Student: The target is the YfcL protein from Alteromonadales: MKNTLKSIQYGMLDCIEGEEEPAYTADDVTACITLLLEFMSTMESSEQTITTSTDHVDTLIVSLNTLNEECHNDLIAADEREEIRQFIEKVLLSAQVEMTMAVWPE

The starting antibody Fv, with chains H: and L: each numbered sequentially, is: VH: EVQLVQSGAEVKKPGASVKVSCKASGYSSKASVIHWVRQAPGQGLEWIGGILTFTGKPYYRRKFQGRVTMTADTSTSTVYMELSSLRSEDTAVYYCARPQFLDTDGFPYLLYWGQGTLVTVSS VL: DVQVTQSPSSLSASVGDRVTITCRSSQSISPFDDLVYLSWYLHKPGKAPQLLIYDASNRASGVPDRFSGSGSGTDFTLTISSLQPEDFATYYCLQGQFNSFTFGQGTKVEIK

Tutor: All structures and outcomes here are computed predictions about the binding interface, not measurements.

Student: What do H:K57E and L:L35I do?

Tutor: H:Lys57 forms a salt bridge with target Glu38, and L:Leu35 rests against target Lys2 and Met40. The mutant comes out behind the parent in the prediction. Isoleucine keeps both contacts, but glutamate puts a negative charge beside Glu38, so repulsion is the likely problem.

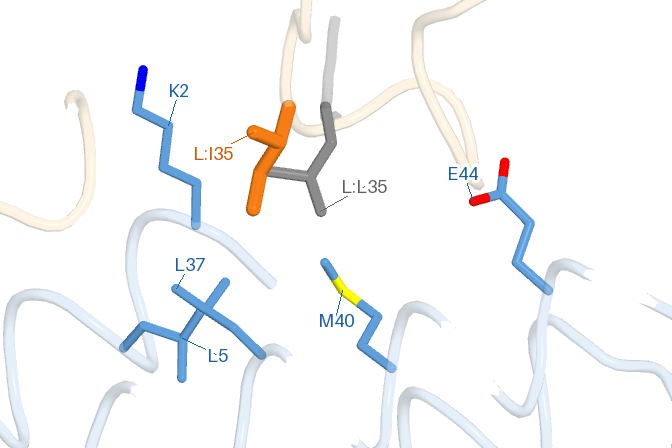
L:L35I near target Lys2, Leu5, Leu37, Met40 and Glu44, with the old side chain gray, the new orange and the target's residues blue. These views use one predicted model apiece and draw its polar contacts as dashes; the text counts only contacts that most of the models share.

Student: And H:Y27K with H:P108Q?

Tutor: H:Tyr27 grazes target Asp27, while H:Pro108 has no stable contact. This pair falls behind. Lysine still only grazes Asp27, glutamine brushes target Leu37, and H:Phe54 loses target Thr66. The contacts give no clear explanation, though proline may help shape its loop.

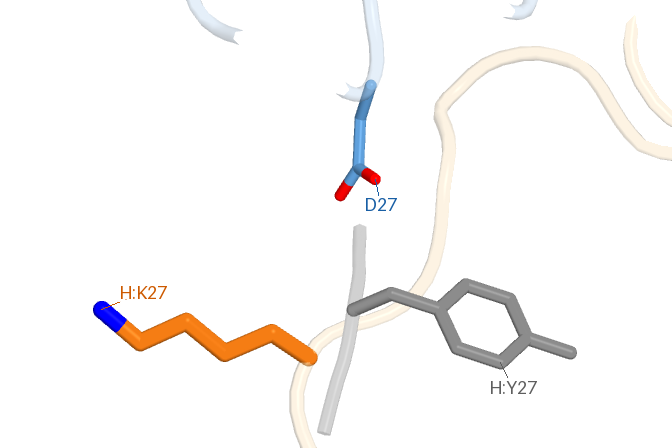
H:Y27K beside target Asp27.

Student: What about H:Y27N with H:D105F?

Tutor: Besides the tyrosine's faint contact, this replaces H:Asp105, salt-bridged to target Lys6. The prediction puts it behind. Asparagine stays marginal, and phenylalanine lies against target Lys2, Leu5 and Lys6, perhaps a poor exchange for a charge pair.

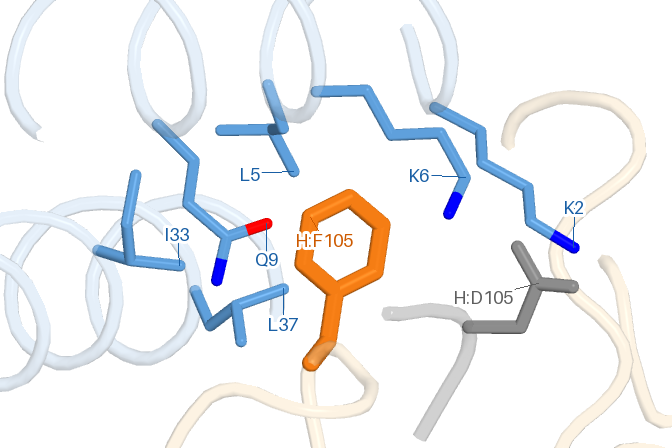
H:D105F, with the old binder laid onto the new pose, near target Lys2, Leu5, Lys6, Gln9, Ile33 and Leu37.

Student: How do H:T104R and L:F98I fare?

Tutor: H:Thr104 makes a backbone hydrogen bond to target Tyr10. L:Phe98 makes one to target Ser41 and touches Thr34, Leu37 and Glu38. The mutant comes out about level, so the parent stays. Arginine keeps the backbone bond, isoleucine retains Leu37 and Glu38, and L:Asn99 now bonds to Ser41, possibly compensating.

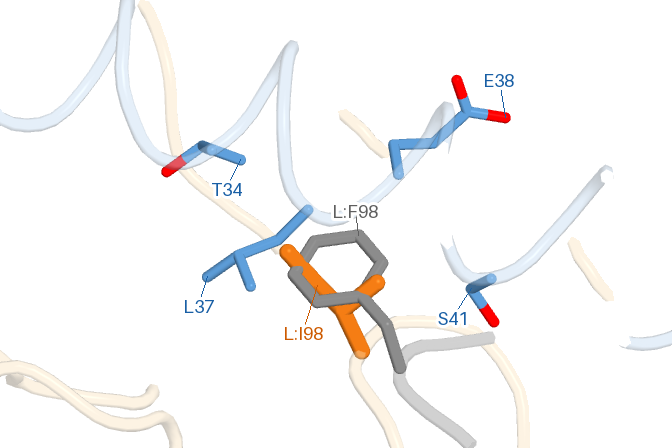
L:F98I among target Thr34, Leu37, Glu38 and Ser41.

Student: What happens with L:Y37R and L:D55T?

Tutor: L:Tyr37 hydrogen-bonds to target Glu44, and L:Asp55 pairs with target Lys2. The result is roughly a tie, and neither is kept. Arginine forms a salt bridge with Glu44, which may offset the one threonine gives up.

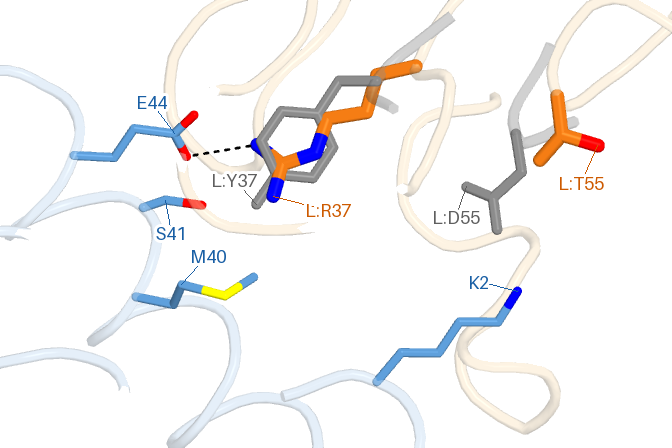
L:Y37R and L:D55T with target Lys2, Met40, Ser41 and Glu44.

Student: And H:S28W with H:T104M?

Tutor: H:Ser28 skims target Asp27, and H:Thr104 has its backbone bond. The prediction hardly moves, leaving the parent in place. Tryptophan adds little, while methionine reaches target Leu5, Lys6, Ile33 and Leu37. However, L:Asp34 loses its bonds to the backbone of target Met1 and Lys2, perhaps cancelling that gain.

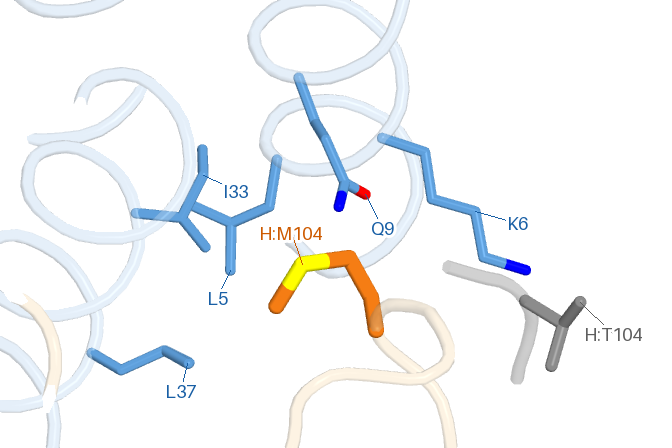
H:T104M, with the old binder laid onto the new pose, near target Leu5, Lys6, Gln9, Ile33 and Leu37.

Student: What of L:F32L with L:Y37A?

Tutor: L:Phe32 spans target Met1, Met40, Met43, Glu44, Ser94 and Ala95, while L:Tyr37 bonds to Glu44. This mutant lands behind. Leucine reaches only Met1 and Met40, and alanine makes no lasting contact, so the smaller side chains probably leave too much surface uncovered.

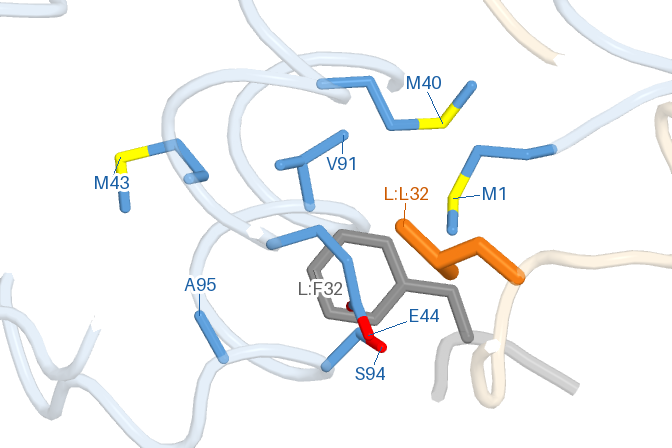
L:F32L facing target Met1, Met40, Met43, Glu44, Val91, Ser94 and Ala95.

Student: How about H:L52F with L:P31F?

Tutor: H:Leu52 touches target Glu38, and L:Pro31 touches target Glu44. The mutant comes out ahead and becomes the parent. H:Phe52 adds target Thr34. L:Phe31 covers target Met43, Glu44, Val91, Ser94 and Ala95, with a backbone hydrogen bond to Glu44. Burying more nonpolar surface plausibly outweighs the loss of H:Lys57's salt bridge, though neither mutation can be credited alone.

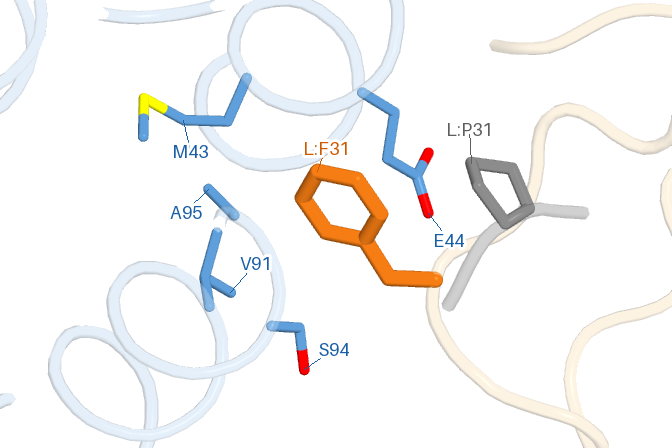
L:P31F facing target Met43, Glu44, Val91, Ser94 and Ala95.

Student: What do H:F52K and L:Q97H do?

Tutor: H:Phe52 sits on target Thr34 and Glu38, and L:Gln97 bonds to the backbone of target Ser41. The prediction places this far behind. No reliable bound arrangement emerges, so there are no contacts to explain why.

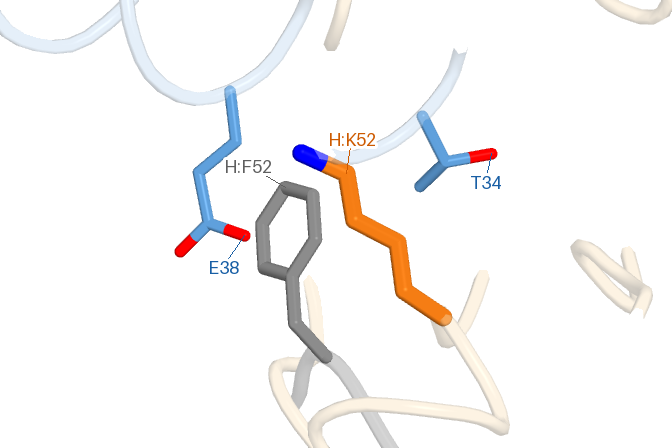
H:F52K with target Thr34 and Glu38.

Student: And H:A31H with H:T104Q?

Tutor: H:Ala31 meets the target's own Ala31, and H:Thr104 now only brushes target Lys2 and Lys6. Mutant and parent finish about even, so the parent stays. Histidine keeps the same contact, and glutamine makes a backbone bond to Lys6. Losses elsewhere, including H:Lys30's salt bridge to target Glu70, may balance the gains.

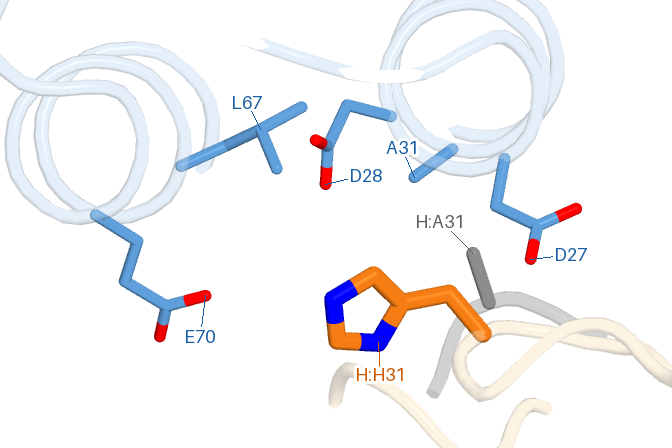
H:A31H near target Asp27, Asp28, Ala31, Leu67 and Glu70.

Student: What about L:S30Y with L:F32W?

Tutor: L:Ser30 hardly reaches target Glu44, while L:Phe32 now contacts target Met1, Met40, Lys90, Val91 and Ser94. The pair comes out behind. Tyrosine finds no steady partner. Tryptophan contacts a patch including target Met43, Glu44 and Val91, while L:Phe31 loses Met43, Val91 and its backbone bond. The neighbouring rings seem to compete for one surface.

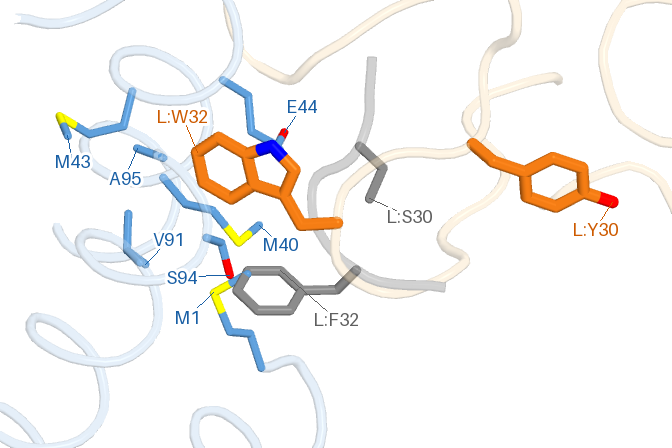
L:F32W and L:S30Y with target Met1, Met40, Met43, Glu44, Val91, Ser94 and Ala95.

Student: How do H:D105A and L:F31Y fare?

Tutor: In this parent H:Asp105 pairs with target Lys2, and L:Phe31 covers the patch around target Met43 and Val91. The mutant ends up behind. Alanine touches target Lys6 without a salt bridge, tyrosine keeps only target Glu44, and L:Tyr37 loses its hold there. The added hydroxyl may suit that largely nonpolar patch poorly, though the lost charge could also matter.

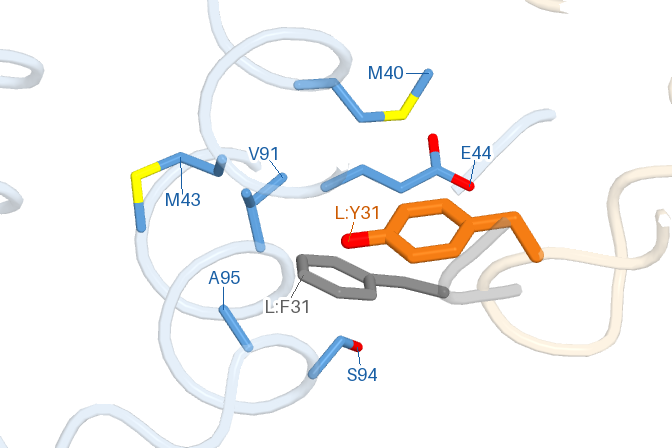
L:F31Y near target Met40, Met43, Glu44, Val91, Ser94 and Ala95.

Student: And H:F54V with L:F31R?

Tutor: H:Phe54 leans on target Leu35 and Leu67, and L:Phe31 covers the same patch as before. This one comes out far behind. Valine touches target Ala31 and Leu35 but misses Leu67. Arginine holds only target Glu44, bonding to its backbone, and H:Tyr59 loses target Glu38. Giving up hydrophobic packing at two sites is the likely cost.

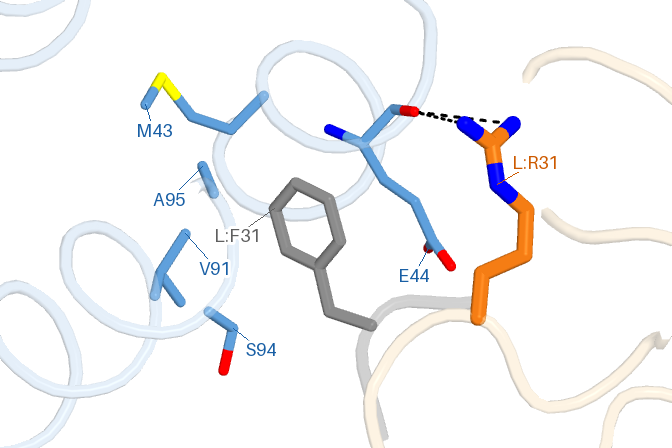
L:F31R facing target Met43, Glu44, Val91, Ser94 and Ala95.

Student: What happens with H:L102T and L:D55Y?

Tutor: H:Leu102 grazes target Gln9, and L:Asp55 pairs with target Lys2. The prediction leaves the mutant far behind. Neither new residue makes a stable contact, and L:Phe31 loses target Val91, Ser94 and its backbone bond. The earlier mutant with L:D55T lost this salt bridge yet stayed level, so tyrosine's bulk or the disturbed packing may contribute.

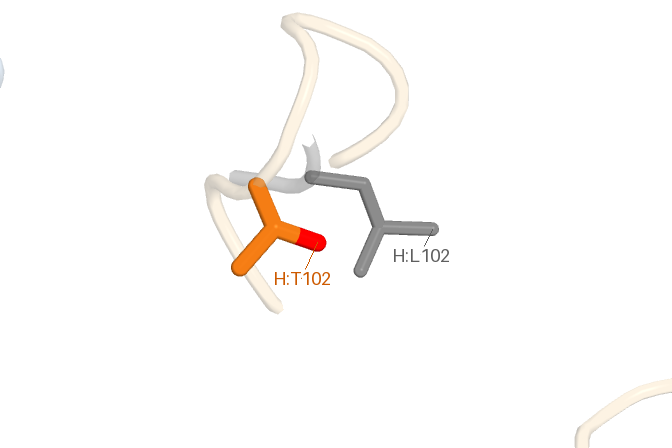
H:L102T, with no target residue close enough to draw.

Student: What about H:T104G, H:F107G and L:L35F?

Tutor: H:Thr104 brushes target Lys2 and Lys6, H:Phe107 touches target Leu37, and L:Leu35 contacts target Met1, Lys2 and Met40. The mutant comes out ahead, and all three are kept. H:Gly104 makes a backbone bond to Lys6, while H:Gly107 has no steady contact. L:Phe35 keeps leucine's partners and adds target Leu5 and Leu37. Removing one ring may make room for the other, but the effects cannot be separated.

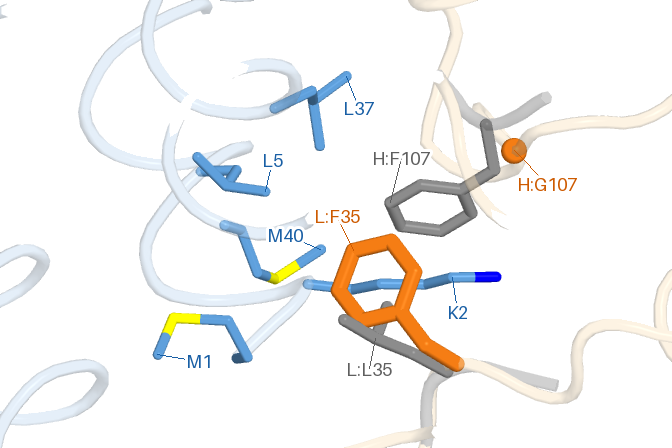
L:L35F and H:F107G with target Met1, Lys2, Leu5, Leu37 and Met40.

Student: Which design is best overall?

Tutor: The one carrying H:L52F, H:T104G, H:F107G, L:P31F and L:L35F, far ahead of the start in the prediction: VH: EVQLVQSGAEVKKPGASVKVSCKASGYSSKASVIHWVRQAPGQGLEWIGGIFTFTGKPYYRRKFQGRVTMTADTSTSTVYMELSSLRSEDTAVYYCARPQFLDGDGGPYLLYWGQGTLVTVSS VL: DVQVTQSPSSLSASVGDRVTITCRSSQSISFFDDFVYLSWYLHKPGKAPQLLIYDASNRASGVPDRFSGSGSGTDFTLTISSLQPEDFATYYCLQGQFNSFTFGQGTKVEIK

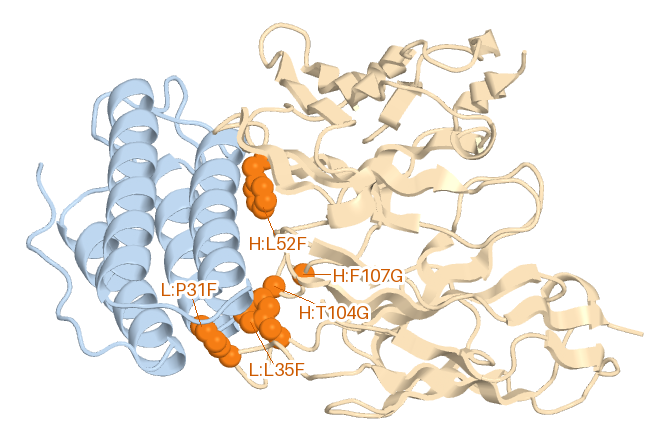
The whole final complex, target pale blue and binder pale orange, with side chains that differ from the start as orange spheres.

Student: So what does this target want from a binder?

Tutor: The predictions favor phenylalanines on its nonpolar helical surfaces. L:Phe31 and L:Phe32 share the region around target Met40, Met43 and Val91, and L:Phe35 reaches target Leu5 and Leu37. H:Phe52 and H:Phe54 cover target Thr34, Leu35 and Leu67.

Around these rings, the favored design keeps complementary polar groups: H:Lys30 against target Asp28 and Glu70, L:Asp55 against target Lys2, and hydrogen bonds from H:Tyr59 to target Glu38 and L:Tyr37 to target Glu44. Position H:104 appears to tolerate varied side chains.

Because the mutations come in groups, rules for single positions remain inferences. Still, the predictions favor avoiding negative charge beside target Glu38, polar or charged groups at L:31, and either shrinking or enlarging the phenylalanine at L:32.